Substitutions in a minibinder against cytochrome ubiquinol oxidase subunit II

The target was subunit II of cytochrome ubiquinol oxidase, a respiratory enzyme, from an unclassified Bradyrhizobium. The site was a methionine-rich surface formed mostly by loops and strands.

Target sequence: MAGTGQPLKIQVVSLDWKWLFIYPDQRIASVNTVTVPVGAPLQFELTSSSVMNAFFIPQLGSMIYTMNGMVTRLQLRADNEGAYRGLSTHFSGDGFPGMLFDVNVVSQLAFADWAKRGAASNQLLNIDSYAKLARQSVGDARTTYRLEDPLLFQAVATQHIPAAPGPSLDREAEVSPRSR

Starting binder, 75 residues in three helices: NKEEVLKEIEKMLNELMKYTQKYKYDPKLYKPAHRYLLELYNIFQELRRGGDPKELLRRAKEVKRRAVEYFAKYQ

Folding the sequences together gives this model.
Amino acid sequence: MAGTGQPLKIQVVSLDWKWLFIYPDQRIASVNTVTVPVGAPLQFELTSSSVMNAFFIPQLGSMIYTMNGMVTRLQLRADNEGAYRGLSTHFSGDGFPGMLFDVNVVSQLAFADWAKRGAASNQLLNIDSYAKLARQSVGDARTTYRLEDPLLFQAVATQHIPAAPGPSLDREAEVSPRSR
Amino acid sequence: NKEEVLKEIEKMLNELMKYTQKYKYDPKLYKPAHRYLLELYNIFQELRRGGDPKELLRRAKEVKRRAVEYFAKYQ
Repeated sequence: MAGTGQPLKIQVVSLDWKWLFIYPDQRIASVNTVTVPVGAPLQFELTSSSVMNAFFIPQLGSMIYTMNGMVTRLQLRADNEGAYRGLSTHFSGDGFPGMLFDVNVVSQLAFADWAKRGAASNQLLNIDSYAKLARQSVGDARTTYRLEDPLLFQAVATQHIPAAPGPSLDREAEVSPRSR
Repeated sequence: NKEEVLKEIEKMLNELMKYTQKYKYDPKLYKPAHRYLLELYNIFQELRRGGDPKELLRRAKEVKRRAVEYFAKYQ
């Protein structure tokens, strides 16, 4: 019912090696998890912080690339509540196997409650904290942020925030993995 | 002129993505579809770093022409 009226906008940035989901209308963001109301039209806009990636949710049957310097678009709808898995289908380095995200399809009321809590979070996402997120990492905690800079996605997509350096592919840089 | 070429190459990227979508469950055809897309993406990035728009557009059109010819065999 609620999902037949208004589309939900979600801006996706592939990072090294994690996924950032920005909800501009709700003023929240999340890492490695995306929560959506059942039955709502989902309007994804997607970009990359660095290298090409591929955004895929197998149970919804759609895949689309993420590319730095442009925006790709995907429309989806999840017709059943549940927990699903999303992943990257484009190899990007050693952290690629951990580049997973949770898809939580919930009721409209649960979504509204979740979004309200996120908008009250003391974890802020702005240009400075985005730069920390864009650094290469694996296994990042699922964190929900209050979106402080509503133009963050556009700044990444238009390269007003410069492209991140990309993942390190040189395994020889870790030839001495002992403590300092 | 750079901006117009960027928009044109972006359209070509969207066109080549259709091959990757069409063949996503066929590894034999997905691999070349992905390779053409990556070739074009590298040209797009070269233009954004300040490469010559005329030359890069010519190269982009050639990548697209080769992709269209390649996949015409399977339609």

The binder's first helix lay along target Met63, Tyr65, Met67 and Met70. Its second helix covered target Met52 and hydrogen-bonded to Tyr65, His90, Gln159 and exposed loop backbone. All structures, and all verdicts on whether binding rose, fell or held, were computed rather than measured. Each mutant was compared with the template, meaning the best design up to that point.

1. E15K+K24M outperformed the starting design in silico and became the template. Binder Lys24, in the loop after helix 1, had hydrogen-bonded to the backbone of target Gly61. Met24 instead rested against target Phe56 and Met63, a natural setting for a flexible nonpolar side chain, and binder Leu37 gained contact with target Met67. Position 15 stayed off the interface, so Met24 was the likelier contributor, though it was not tested alone.

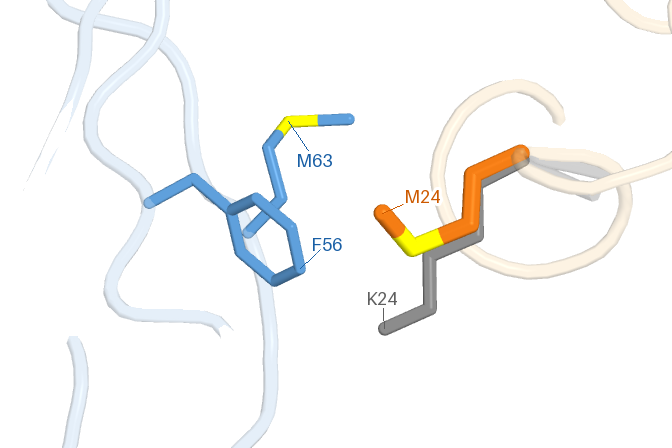
K24M near target Phe56 and Met63, with the old side chain in gray, the new one in orange and target residues in blue. Throughout, dashed lines are the polar contacts of just the one model drawn; only those that persist from model to model count as bonds in the text.

2. E10Q+Y25F+F44Y was predicted to be damaging and was dropped. Binder Gln10 and Tyr44 stayed against target Met70 and added hydrogen bonds to the backbone of target Val71 and Gly69, respectively. Position 25 only grazed target Phe56 in either form. However, binder Tyr41 lost its bond to the backbone of target Ser50, which may have offset those additions.

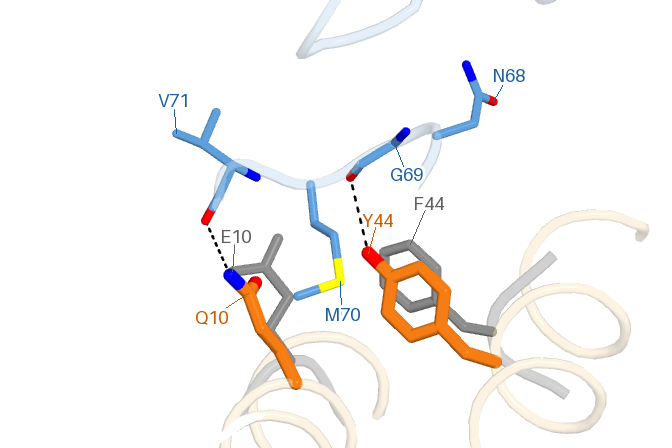
F44Y and E10Q beside target Asn68, Gly69, Met70 and Val71.

3. L38E+F44Y was predicted to be advantageous, and both substitutions were carried forward. Binder Glu38 touched target Met52 as leucine had, presumably through the nonpolar stem of its side chain. Binder Tyr44 gave up phenylalanine's contact with target Met70 but stayed against Gly69 and hydrogen-bonded to its backbone. This time the new bond came without the loss at binder Tyr41, a possible reason for the different result.

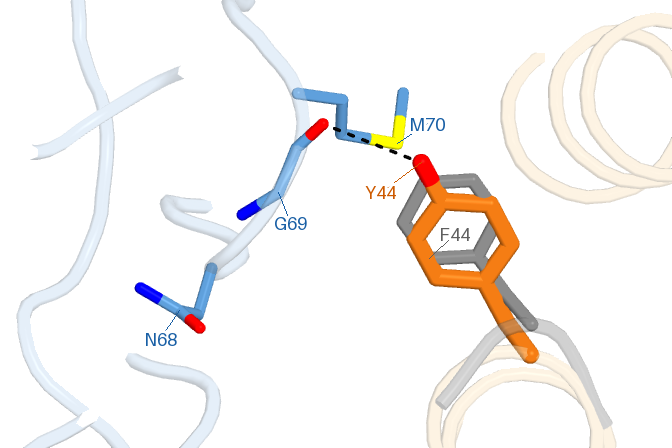
F44Y next to target Asn68, Gly69 and Met70.

4. E10Q+R59K underperformed the template in silico and was set aside. Binder Gln10 lay against target Met70 just as glutamate had, while position 59 in helix 3 had no lasting contact before or after. The contacts did not explain the decline.

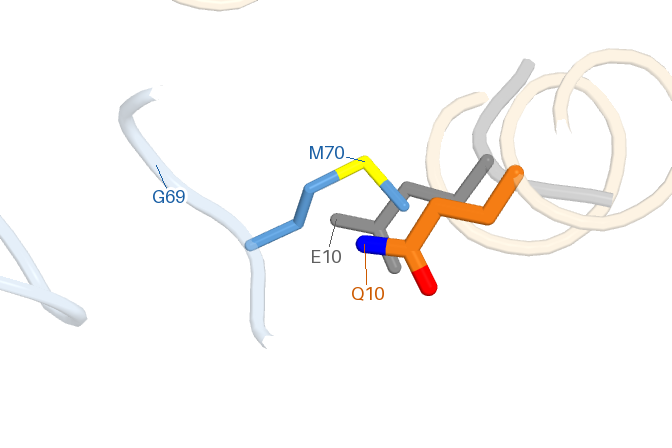
E10Q with target Gly69 and Met70.

5. K2E+E10Q+L56A underperformed by a wide margin in silico and was discarded. Binder Gln10 again kept the contact with target Met70, and positions 2 and 56 were away from the target. Even so, binder Tyr44 no longer sat against target Gly69. Shortening Leu56 might have loosened the helical bundle, but its effect could not be separated from the others.

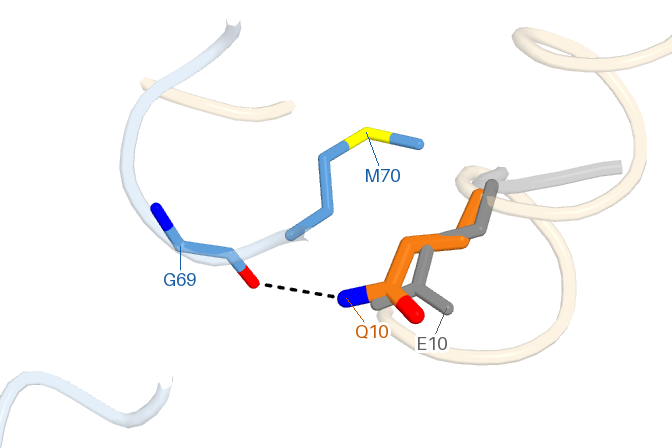
E10Q alongside target Gly69 and Met70.

6. M17I+R48V was predicted to be damaging, so the template stood. Binder Met17 had spanned target Ile64, Tyr65 and Thr72, whereas the shorter, branched isoleucine reached only Met67. Binder Arg48 had lain against target Gly69 and bonded to its backbone, but valine merely brushed Gln159. Binder Tyr41 also lost its bond to target Ser50, and Tyr44 its packing against Gly69. Both substituted positions probably needed more reach.

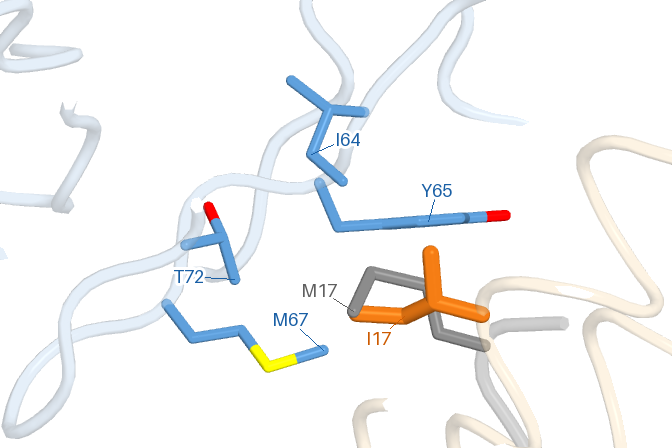
M17I among target Ile64, Tyr65, Met67 and Thr72.

7. E3K+L56A underperformed in silico and was not kept. Neither position held a steady contact with the target, yet binder Tyr41 lost its bond to target Ser50 and binder Tyr44 its packing against target Gly69. Both mutants containing Ala56 had now fared badly, consistent with an indirect effect on the position of helix 2, although neither isolated it.

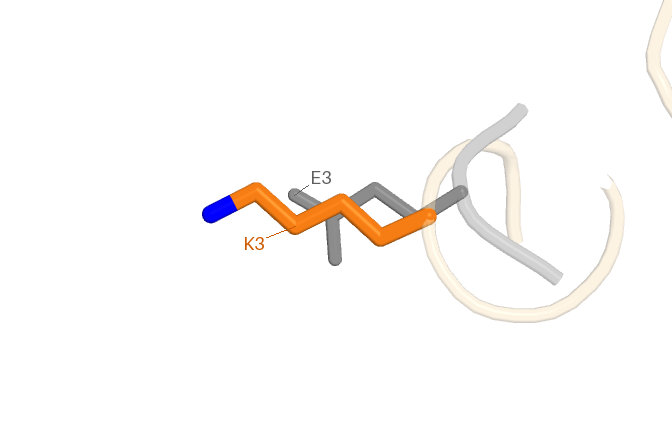
E3K, with no target residue close enough to be drawn.

8. M17S+Y44F was predicted to be severely damaging and was rejected. Small, polar Ser17 lost all of the methionine's contacts with target Ile64, Tyr65 and Thr72. Binder Phe44 regained target Met70 but had no hydroxyl for the Gly69 backbone, and binder Gln21 picked up packing against target Met63. Since earlier templates had carried Phe44, the gap left at position 17 seemed the larger problem.

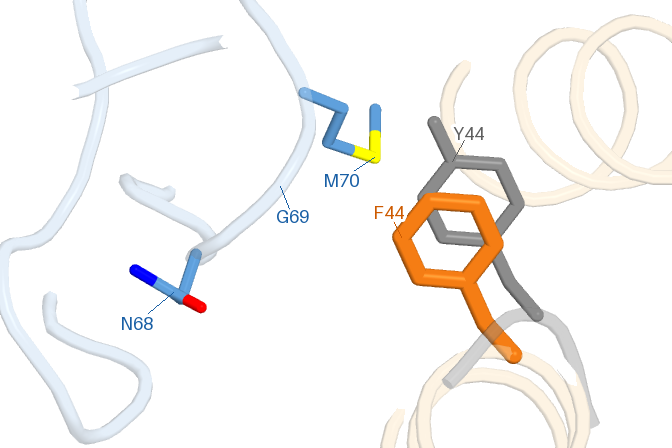
Y44F beside target Asn68, Gly69 and Met70.

9. T20W+Y41F fell far below the template in silico and went no further. The complex could not be modelled reliably, so only the old contacts offered clues. Binder Thr20 had sat against target Tyr65, where tryptophan might not fit. Binder Tyr41 had covered target Met52 and Met67 while bonding to the backbone of Ser50 and Asn68, and phenylalanine lacked the hydroxyl for such bonds.

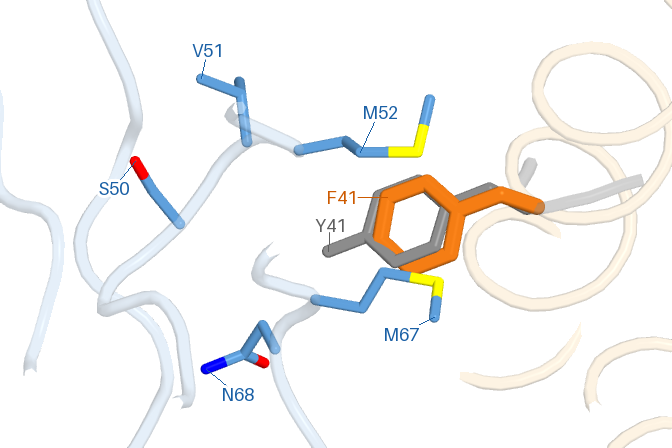
Y41F with target Ser50, Val51, Met52, Met67 and Asn68.

10. L6E+T20A+A72K outperformed the template in silico and replaced it. Binder Ala20 kept threonine's contact with target Tyr65, suggesting that a methyl group was enough there. Positions 6 and 72 remained off the interface. Binder Arg48 traded its packing against target Gly69 for a hydrogen bond to the backbone of Thr158. No single substitution could be given the credit.

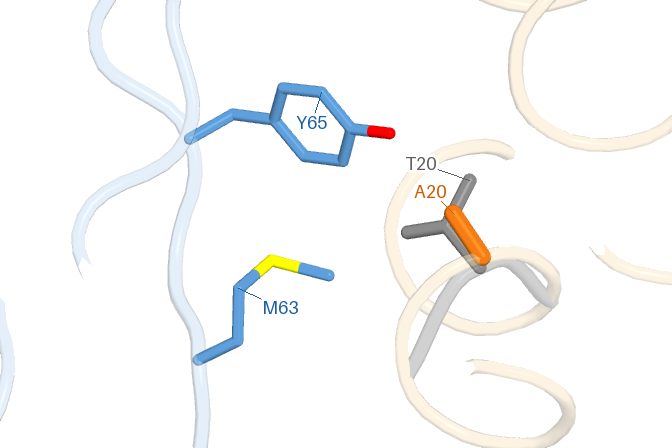
T20A near target Met63 and Tyr65.

11. E10G+Q21D was predicted to be highly damaging and was dropped. Binder Gly10 retained hardly any contact with target Met70, and glycine also tends to destabilize helices. Binder Gln21 had hydrogen-bonded to the backbone of target Met63, but aspartate, shorter and normally unable to donate a hydrogen bond, only skimmed Ser62 and Met63. Binder Arg48 also lost its bond to target Gly69.

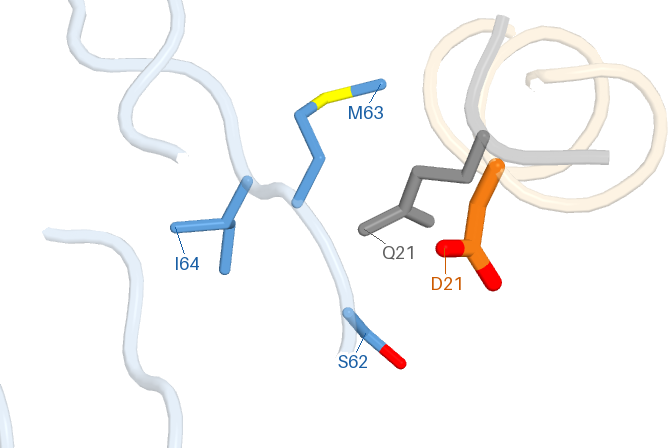
Q21D facing target Ser62, Met63 and Ile64.

12. E10D+Q21T+Y30Q underperformed badly in silico, leaving the template unchanged. No dependable binding arrangement emerged. Previously, binder Glu10 had touched target Met70, Gln21 had bonded to the Met63 backbone, and Tyr30 had bonded to target Tyr65. Each replacement was shorter, so several separate contacts may have slipped out of range together.

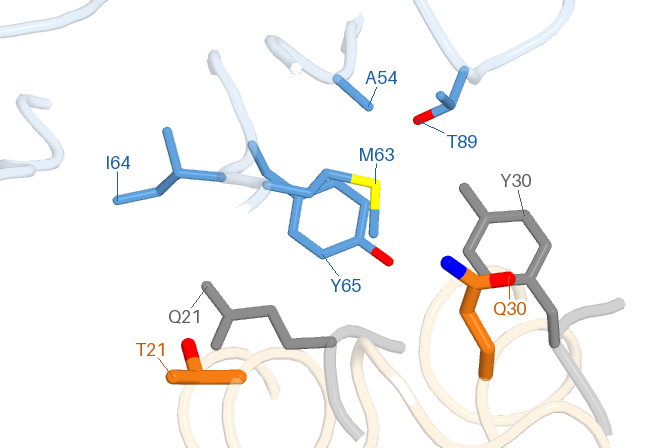
Y30Q and Q21T with target Ala54, Met63, Ile64, Tyr65 and Thr89.

13. A20V+M24K+R65K was predicted to be strongly damaging and was not adopted. Binder Val20 still met target Tyr65, but Lys24 exchanged methionine's packing against target Phe56 and Met63 for glancing contact with Ser62 and Met63. Binder position 65 stayed clear of the target. Elsewhere, binder Met17 left target Tyr65, Tyr44 lost its packing against Gly69, and Arg48 lost its bond there. The result agreed with mutant 1 in suggesting a nonpolar preference at position 24, though the bulkier valine may also have mattered.

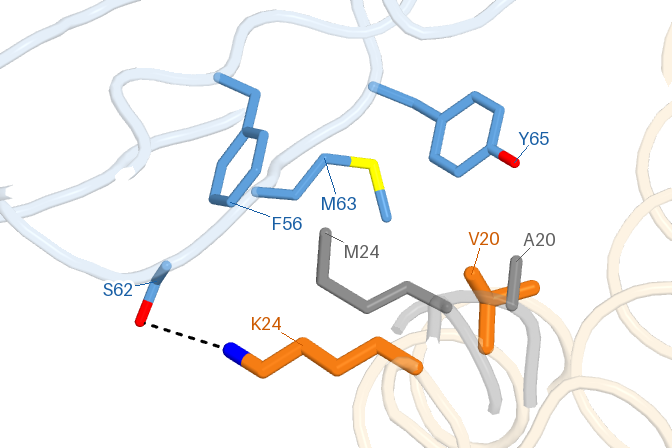
M24K and A20V near target Phe56, Ser62, Met63 and Tyr65.

14. L13V+Q21H also underperformed heavily in silico and was discarded. Binder Val13 touched target Met70 as well as Met67, which leucine had contacted. Binder His21 leaned against target Ser62 without making glutamine's bond to the Met63 backbone, and binder Arg48 lost its packing against target Gln159. The missing bond was one plausible cause, and valine's poor helix propensity another.

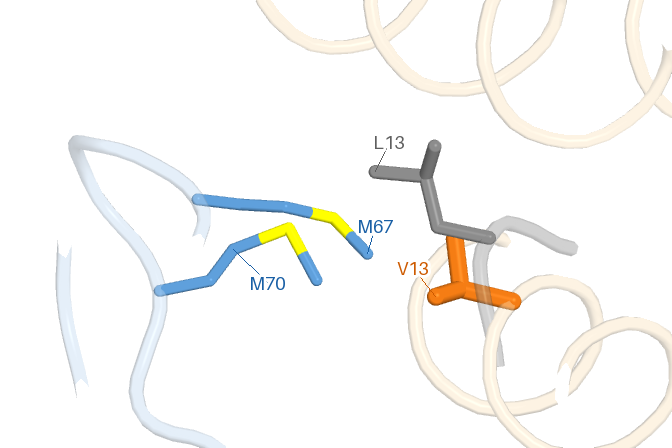
L13V beside target Met67 and Met70.

15. L13V+Y41I was predicted to be very damaging, and the template was retained. The binder could not be placed on the target with confidence. Binder Leu13 had contacted target Met67, while Tyr41 had nestled against Val51, Met52 and Met67 and bonded to the Ser50 and Asn68 backbone. Isoleucine offered neither ring nor hydroxyl. Val13 had given a defined complex in mutant 14, so suspicion fell mainly on position 41.

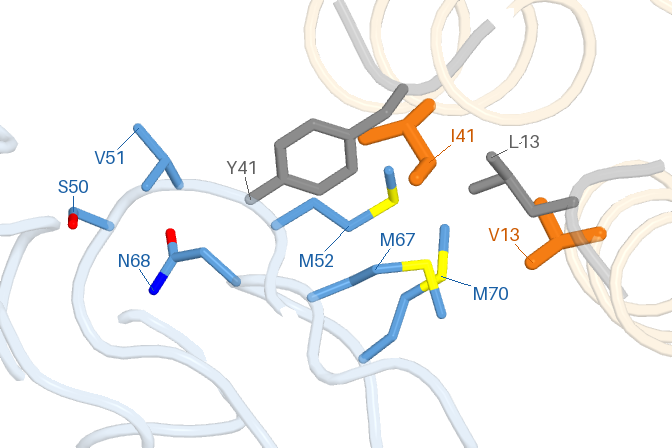
Y41I and L13V with target Ser50, Val51, Met52, Met67, Asn68 and Met70.

16. N14S+H34F underperformed sharply in silico and was rejected. Again the modelled complex was too uncertain to read. Binder Asn14 had been only marginally in contact with target Met70 and Thr72, but His34 had both packed against and hydrogen-bonded to target Tyr65 and His90. Phenylalanine kept a ring without any polar atoms, which probably left those partners unsatisfied.

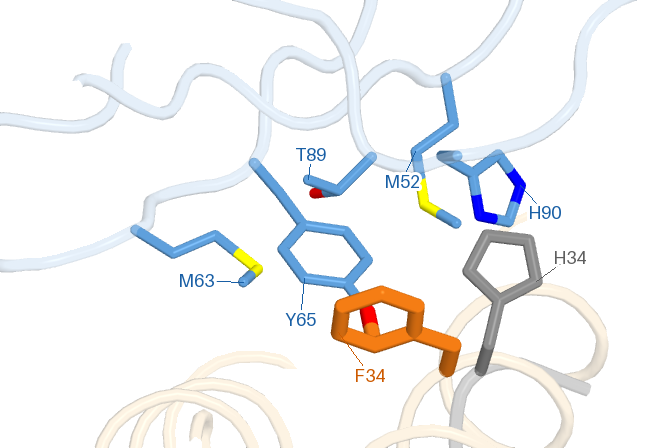
H34F among target Met52, Met63, Tyr65, Thr89 and His90.

17. For E10Y+L13V+L37A, the predicted damage was large, and none of the three was kept. Binder Tyr10 stayed on target Met70 and added a bond to the Val71 backbone, while Val13 shifted from Met67 to Met70. Ala37 lost leucine's contacts with target Met52 and Tyr65, probably leaving a central cavity. Binder Gln21 moved its backbone bond from target Met63 to Tyr65 and settled against Ile64 and Tyr65. Binder Tyr41 lost its Ser50 bond, and Tyr44 its packing against Gly69.

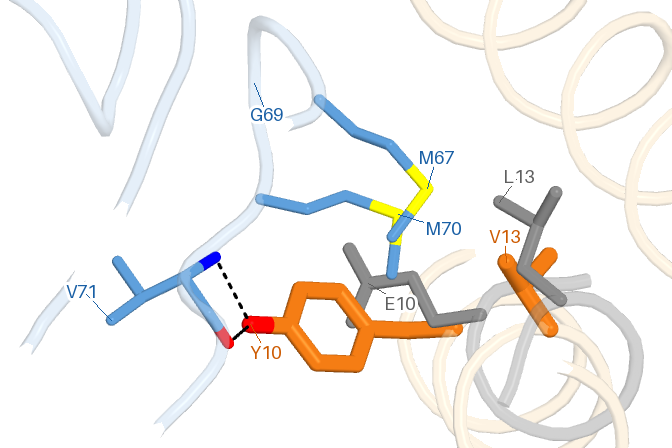
E10Y and L13V near target Met67, Gly69, Met70 and Val71.

18. E10Q+Y25F+H34Q was predicted to be advantageous and became the template. Binder Gln10 still met target Met70, and Phe25 now sat against target Phe56, which tyrosine had only grazed. Binder Gln34 gave up histidine's packing against target Tyr65 but kept the hydrogen bonds to Tyr65 and His90 and added one to the Thr89 backbone. Binder Tyr30 also bonded to target Thr89, while Arg48 lost its Gly69 bond. E10Q and Y25F had both appeared in the unsuccessful mutant 2, making Gln34 an appealing explanation, but the backgrounds differed.

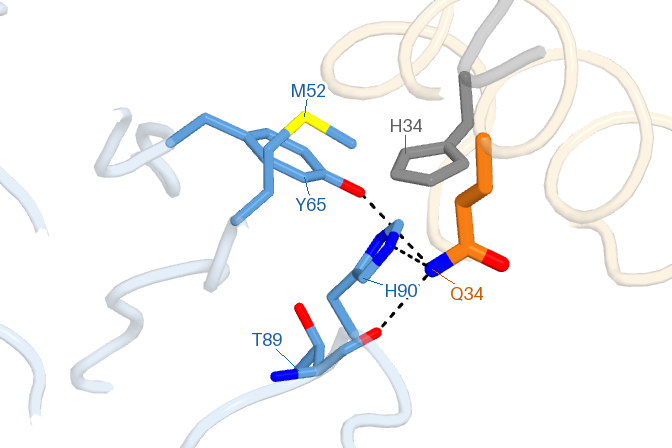
H34Q with target Met52, Tyr65, Thr89 and His90.

Mutant 18 was the best design overall, far outperforming the start in silico with a confidently modelled interface. It carried L6E+E10Q+E15K+T20A+K24M+Y25F+Q34 in place of His34, together with L38E+F44Y+A72K.

Final binder: NKEEVEKEIQKMLNKLMKYAQKYMFDPKLYKPAQRYLEELYNIYQELRRGGDPKELLRRAKEVKRRAVEYFKKYQ

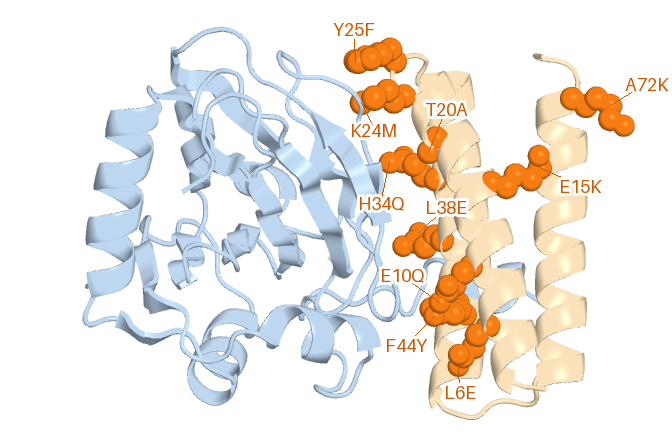
The whole final complex, with the target in pale blue, the binder in pale orange and side chains that differ from the start as orange spheres.

Every mutant combined substitutions, so the preferences at single positions remained inferences. The predictions favored nonpolar side chains with enough reach over the target's methionines and aromatic rings: binder Leu13 at target Met67 and Met70, Met17 across Ile64, Tyr65 and Thr72, Leu37 at Met52 and Tyr65, and Met24 with Phe25 at Phe56. Little more than alanine was needed at binder position 20, against target Tyr65.

They also favored polar groups able to reach the target's backbone and polar side chains. Binder Tyr41 served both purposes, covering target Met52 and Met67 while bonding to Ser50 and Asn68. Binder Gln21 bonded to the Met63 backbone, Tyr30 and Gln34 engaged target Tyr65 and Thr89, and Gln34 also reached His90. Binder Tyr44, Gln45 and Arg48 tied helix 2 to target Gly69, Asn68, Thr158 and Gln159. Either glutamate or glutamine could serve at binder position 10, beside target Met70.

The predictions argued against shortening binder residues 13, 17, 37 or 48, replacing Gln21 or Tyr41, making position 34 nonpolar, enlarging position 20, returning lysine to 24, or trimming Leu56 away from the interface.